Editing a nanobody against a phage head closure protein

The target was a phage head closure protein from Oscillospiraceae: MCDFDTPVKLIAVTVTGRDDIGNPIRKETVTAVWAQLKSITRAEFQAAGAIGLKPSMLVVVPEADYNSETLVELDDVRYTVYRTFLAGENRELYVIGKGGEADVSKGG

The starting nanobody, numbered sequentially like the target, was: QVQLVESGGGSVQPGGSLRLSCVVSGYTVSDLLIGWFRQVPGKGLEWVSGINTYKGRTYYADSVKGRFTISQDNAKNTVYLQMNSLKPEDTAMYYCAALPLVSDSSDNPFYWGKGTQVTVSS

Computed backbone of the complex, before any changes:
């Protein structure tokens, strides 16, 4: 039983057309939900780091409230959902913030 | 432009009941994500209860589960918090707060009422 004590905004972005010079026109649909915030486990932090990601947190929402949004906003900060997991009646959203993507330098 | 006005606070003895109201103006209550928070002076805000007014799903902190009930009345544009079996630790200023459930911009602020005091003491 989880406490869904945190209001978050789930943001879906769609391309609705193109402007006069061919740039995509994007529309955001913002849906507010009650969510539970959890810390990323040590194992998940290590697994994400192996593919160059630095996860910020786990956002848990009821599955019924999730519509495949790829952005989450909390306290005016946007996070990108990099993976999800269905856990019973809830969807776990694994998110990274700006700066959560590791710079990967390749040696020649 | 959205305004939230709380009422229904007061003083009661332990074991008593109160019903708080949050009257919404400038927006339709069924289009809001609404919750109740409380604060004891000198302490941080504590989330108490939330409702997704479109889907009717309700949420409660463990400390109030079974004693408090959140509900809505769309005809009166109002959200309620029925508080039963009140304890001295429920003494706090109670605030309602809301966000639009669905919008085309994330710029909408979280709207807060000014609060209503609840005091539980012998």
């Amino acid at each position: 039983m989880c406490d869904f004590d945190t209001p978050v905004k789930l943001i879906a972005v769609t391309v609705t057309g193109r402007d006069d010079i061919g740039n995509p026109i994007r529309k955001e649909t913002v849906t507010a939900v009650w969510a539970q915030l959890k810390s990323i486990t040590r194992a998940e932090f290590q697994a994400a780091g192996a593919i160059g990601l630095k996860p910020s947190m786990l956002v848990v929402v009821p599955e019924a409230d999730y519509n495949s949004e790829t952005l989450v906003e909390l306290d005016d900060v946007r996070y990108t959902v990099y993976r999800t997991f269905l856990a019973g009646e809830n969807r776990e959203l694994y998110v990274i913030g700006k700066g959560g993507e590791a710079d990967v330098s390749k040696g020649g | 432009q959205v305004q939230l006005v709380e009422s229904g606070g007061g003083s009661v003895q332990p074991g008593g009941s109160l019903r708080l109201s949050c009257v919404v103006s400038g927006y339709t209550v069924s289009d809001l994500l609404i919750g109740w928070f409380r604060q004891v002076p000198g302490k941080g805000l504590e989330w108490v209860s939330g409702i997704n007014t479109y889907k009717g799903r309700t949420y409660y902190a463990d400390s109030v589960k079974g004693r408090f009930t959140i509900s809505q009345d769309n005809a009166k544009n109002t959200v309620y918090l029925q508080m039963n079996s009140l304890k001295p630790e429920d003494t706090a200023m109670y605030y309602c707060a809301a966000l639009p459930l669905v919008s085309d911009s994330s710029d909408n602020p979280f709207y807060w009422g000014k609060g209503t005091q609840v005091t539980v003491s012998s």

All structures and binding outcomes described here were computed predictions, not measurements.

1. The first mutant combined I51->Y in CDR2 with L101->I in CDR3 and was predicted to bind better. I101 kept the backbone-to-backbone hydrogen bond with target A32. Y51 only grazed target W34, whose hydrogen bond passed from the backbone of binder residue 51 to that of binder I34. These small shifts did not explain the gain. The mutant became the parent sequence.

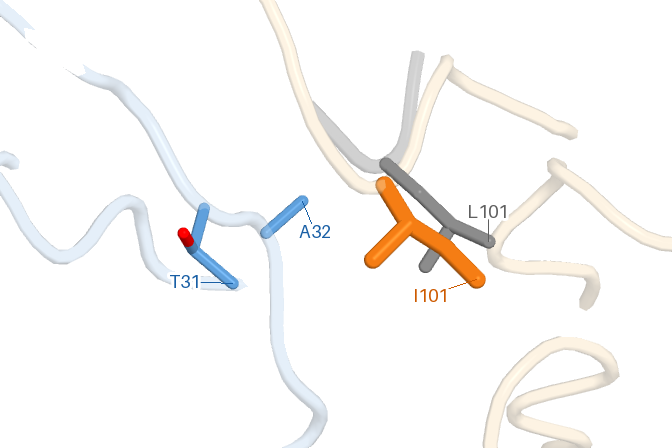
L101->I near target T31 and A32, with the old side chain gray, the new one orange and target residues blue. Each close-up shows one of several predicted models, with close polar atoms joined by dashes; the discussion ignores those that don't recur across predictions.

2. With Y59->I in CDR2 and S105->H in CDR3, predicted binding was far worse. Y59 had packed against target F4 and W34, while S105 had only brushed target V30. The mutant could not be placed reliably on the target. Losing the aromatic ring was a plausible cause, though the histidine may have contributed.

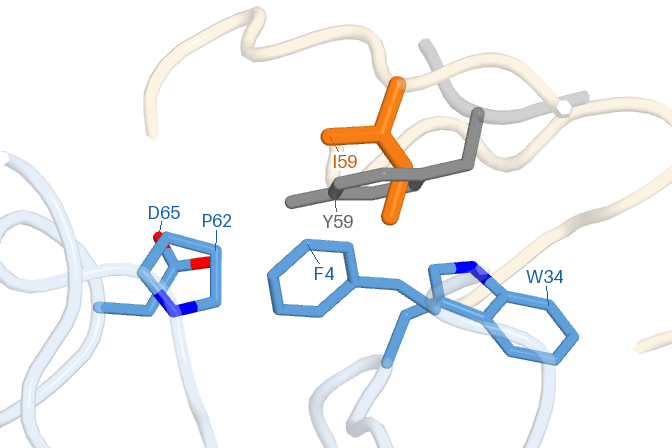
Y59->I with target F4, W34, P62 and D65.

3. Pairing I34->A in CDR1 with R57->S in CDR2 gave a mutant predicted to bind far worse, with no dependable model of the complex. Binder I34 had bonded to target W34 through its backbone. R57 had lain against target P62 and formed a salt bridge with target D65, roles that a short, neutral serine was unlikely to fill.

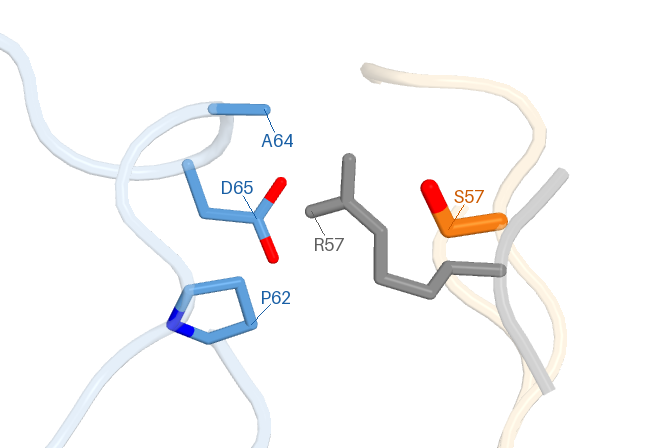
R57->S with target P62, A64 and D65.

4. The CDR3 edits N108->D and F110->T left predicted binding about the same. D108 kept the backbone hydrogen bond to target K9, but T110 lost the phenylalanine's packing on target P7 and W34. Either that packing mattered little, or a negative charge near the lysine offset its loss. The parent sequence was retained.

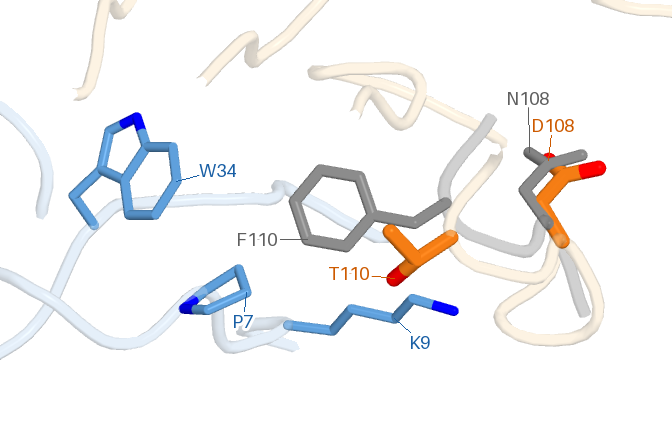
N108->D and F110->T with target P7, K9 and W34.

5. A mutant carrying G35->P in CDR1 and S106->D in CDR3 was predicted to bind far worse. G35 had lain at the edge of target W34. S106 had packed on target V30 and hydrogen-bonded to target E73, R78 and, through its backbone, K9. No trustworthy arrangement emerged. Aspartate may have repelled E73, or proline may have distorted the binder's backbone.

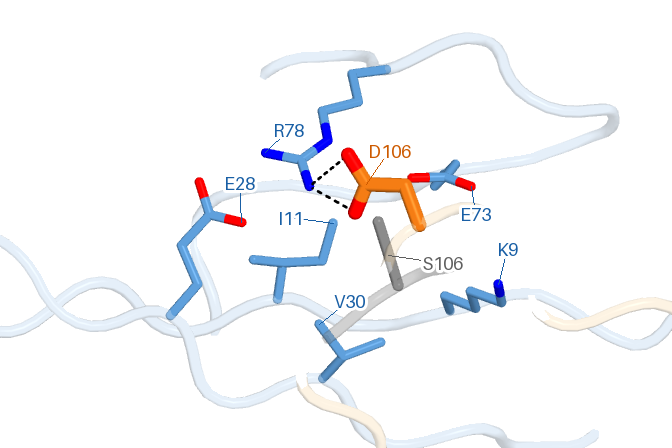
S106->D with target K9, V30, E73 and R78.

6. G35->R in CDR1 and S103->H in CDR3 together made predicted binding far worse. S103 had paired backbone to backbone with target V30, but the mutant's placement was too uncertain to assign contacts. Both replacements of G35 had accompanied large losses, suggesting little room for a side chain beside target W34, although neither was tested alone.

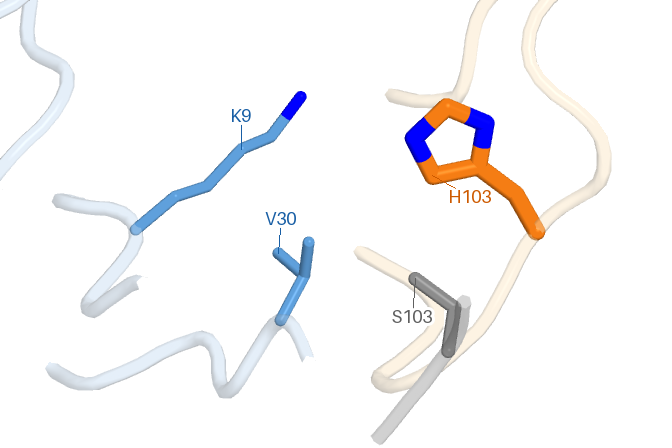
S103->H with target K9 and V30, the mutant laid onto the parent sequence's pose.

7. Combining I34->A in CDR1 with D104->P in CDR3 produced a mutant predicted to bind worse. Binder A34 kept the backbone bond to target W34, and P104, like the aspartate, only skimmed target E28 and V30. The contacts offered no explanation. The milder loss than in mutant 3, which shared I34->A, hinted that R57 mattered there.

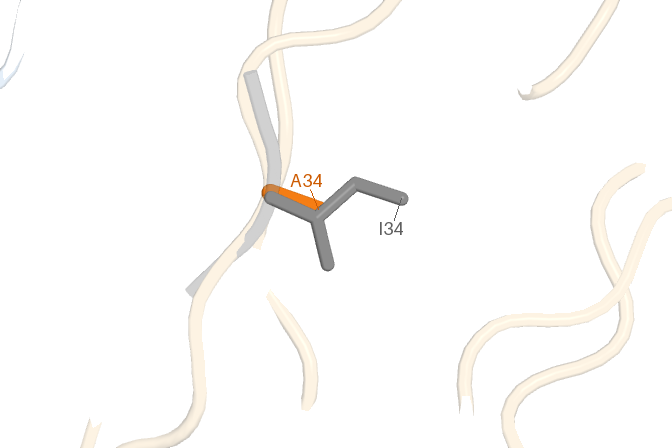
I34->A, with no target residue close enough to be drawn.

8. Predicted binding was far worse after Y59->G in CDR2 and D104->R in CDR3, and no convincing complex was found. Glycine removed the whole side chain that had rested on target F4 and W34. Since D104 had been peripheral, the missing ring seemed the likelier cause, though the charge reversal could not be excluded.

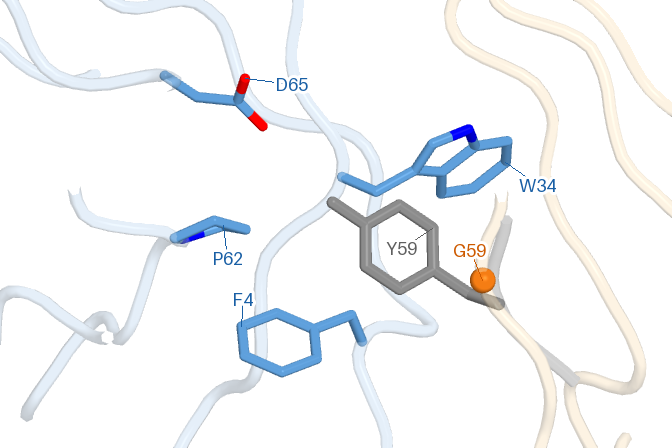
Y59->G with target F4, W34, P62 and D65.

9. The mutant with N108->E and F110->M, both in CDR3, was predicted to bind better. E108 preserved the backbone bond to target K9. M110 packed on target P7 but gave up target W34, whose hydrogen bond returned from binder I34 to Y51. Compared with mutant 4, the longer acid may have better complemented K9, or the flexible, nonpolar methionine may have suited P7. This became the parent sequence.

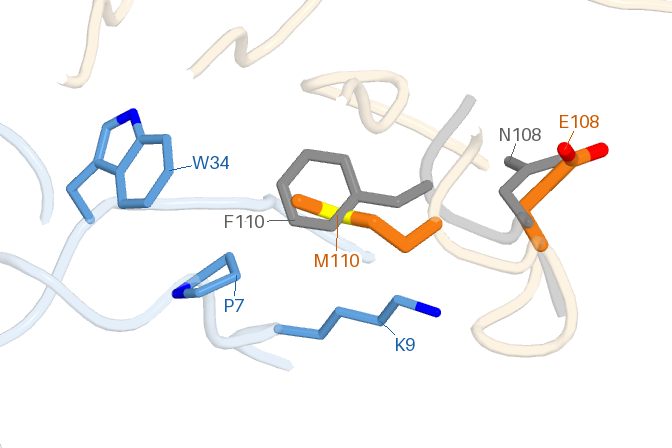
N108->E and F110->M with target P7, K9 and W34.

10. Y59->F in CDR2 with S106->Y in CDR3 was predicted to bind worse. F59 still packed on target F4 and W34 and added target P62. Y106 kept the backbone bond to target K9 and leaned on target E73, but lost the hydrogen bonds to target E73 and R78 and the packing on target V30. The serine's small hydroxyl side chain probably fitted this polar site better.

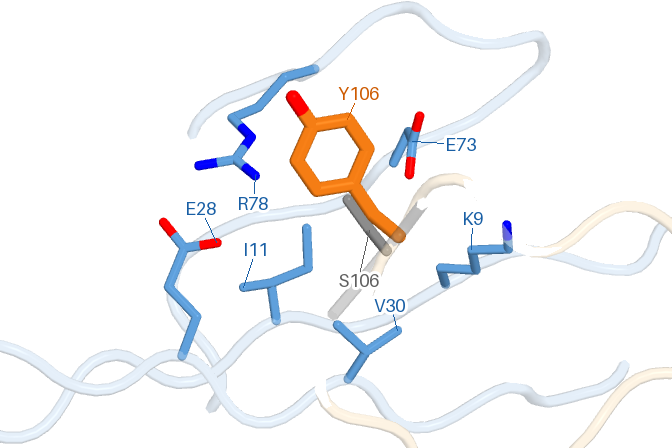
S106->Y with target K9, V30, E73 and R78.

11. When I101->S and S106->R were made in CDR3, the mutant was predicted to bind far worse. S101 retained the backbone pairing with target A32. R106 formed salt bridges with target E28 and E73, but left target V30 and brought its positive charge close to target R78. Repulsion, or the loss of nonpolar bulk at binder position 101, may have outweighed the new salt bridges.

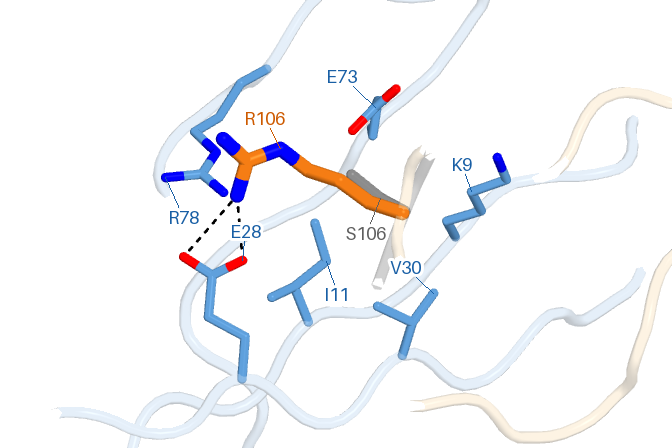
S106->R with target E28, V30, E73 and R78.

12. Y51->F in CDR2 and the reversion M110->F in CDR3 led to worse predicted binding. F51 kept the backbone bond to target W34, and F110 packed on target P7 as methionine had. The contacts left the loss unexplained, though it was consistent with methionine having helped in mutant 9.

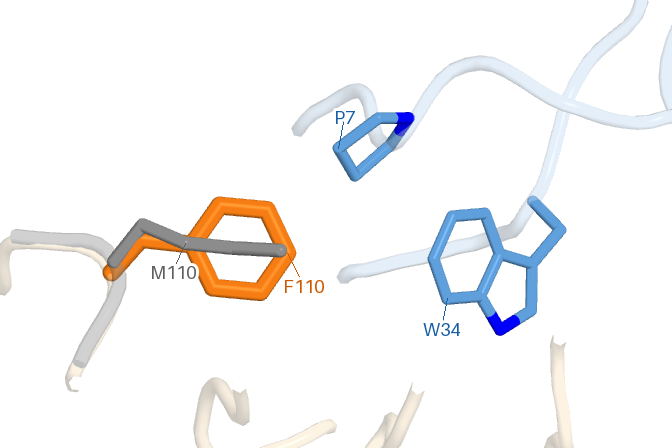
M110->F with target P7 and W34.

13. The pair R57->K in CDR2 and L99->F in CDR3 was predicted to bind far worse and yielded no reliable placement. L99 had packed against target K9 and A32, where a rigid ring may have been too large. Lysine kept the positive charge but may not have reproduced arginine's fit against target P62 and D65.

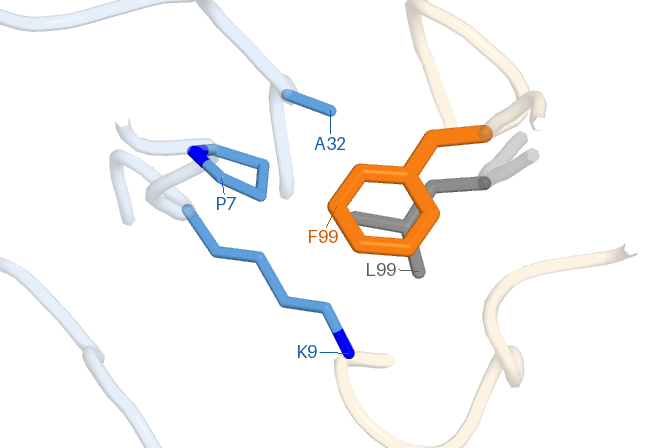
L99->F with target P7, K9 and A32.

14. With Y54->L in CDR2 and S105->T in CDR3, the mutant was predicted to bind better. Neither residue at binder position 54 made steady contact, and T105 merely brushed target V30, as serine had. The backbone bond to target W34 shifted from binder Y51 to I34, but it had also done so in the less favorable mutant 10. The gain had no evident contact explanation. Both edits entered the parent sequence.

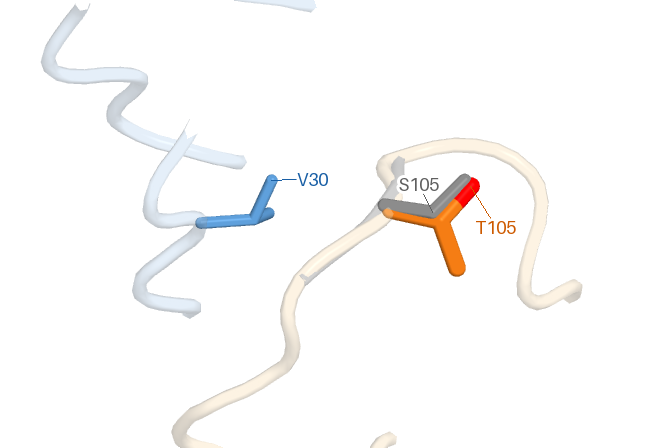
S105->T with target V30.

15. Y59->Q in CDR2, together with the reversion I101->L in CDR3, was predicted to bind worse. Q59 made only glancing contact with target F4, W34 and P62, while L101 kept the backbone pairing with target A32. A new salt bridge from binder K55 to target D65 apparently did not make up for the lost aromatic packing, although the reversion may also have counted.

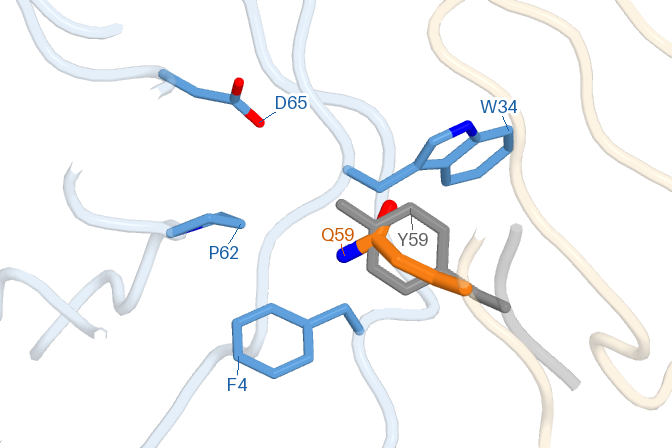
Y59->Q with target F4, W34, P62 and D65.

16. The edits Y51->W in CDR2 and S103->R in CDR3 made predicted binding worse. W51 formed a backbone bond to target W34, which Y51 had only grazed, and R103 kept the backbone pairing with target V30. The contacts did not account for the loss, and neither larger side chain added packing.

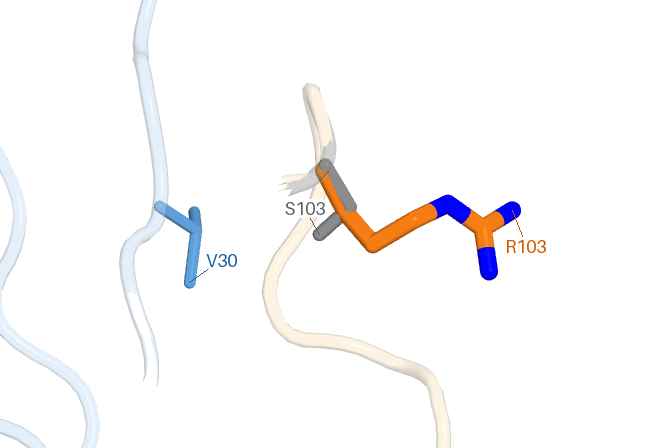
S103->R with target V30.

The best design was mutant 14, which carried I51->Y, Y54->L, L101->I, S105->T, N108->E and F110->M. It had a confidently modelled interface and was predicted to bind far better than the start. Its sequence was: QVQLVESGGGSVQPGGSLRLSCVVSGYTVSDLLIGWFRQVPGKGLEWVSGYNTLKGRTYYADSVKGRFTISQDNAKNTVYLQMNSLKPEDTAMYYCAALPIVSDTSDEPMYWGKGTQVTVSS

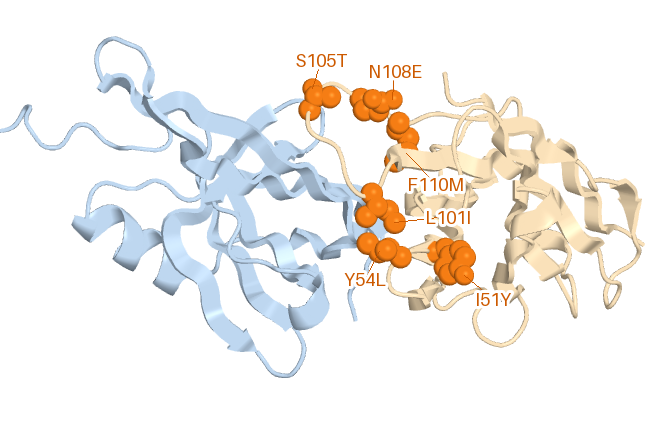
The final complex, with the target pale blue, the binder pale orange and the side chains differing from the start shown as orange spheres.

The predictions favored a binder that surrounded target W34 with nonpolar and aromatic side chains, supplied by L33, F37, W47 and Y59, the last two also covering target F4. In CDR3, they favored backbone pairing of I101 and S103 with target A32 and V30, a leucine at 99 against target K9 and A32, and a small hydroxyl side chain at 106 between target E73 and R78. Glutamate at binder position 108 near target K9 and methionine at 110 on target P7 were favored as a pair. Arginine at binder position 57 appeared to suit target P62 and D65.

Because edits always came in pairs, these preferences remained inferences. The predictions argued against removing the ring at binder position 59, replacing G35 or R57, enlarging L99 or S103, and putting bulk or charge at 106, even where doing so created salt bridges.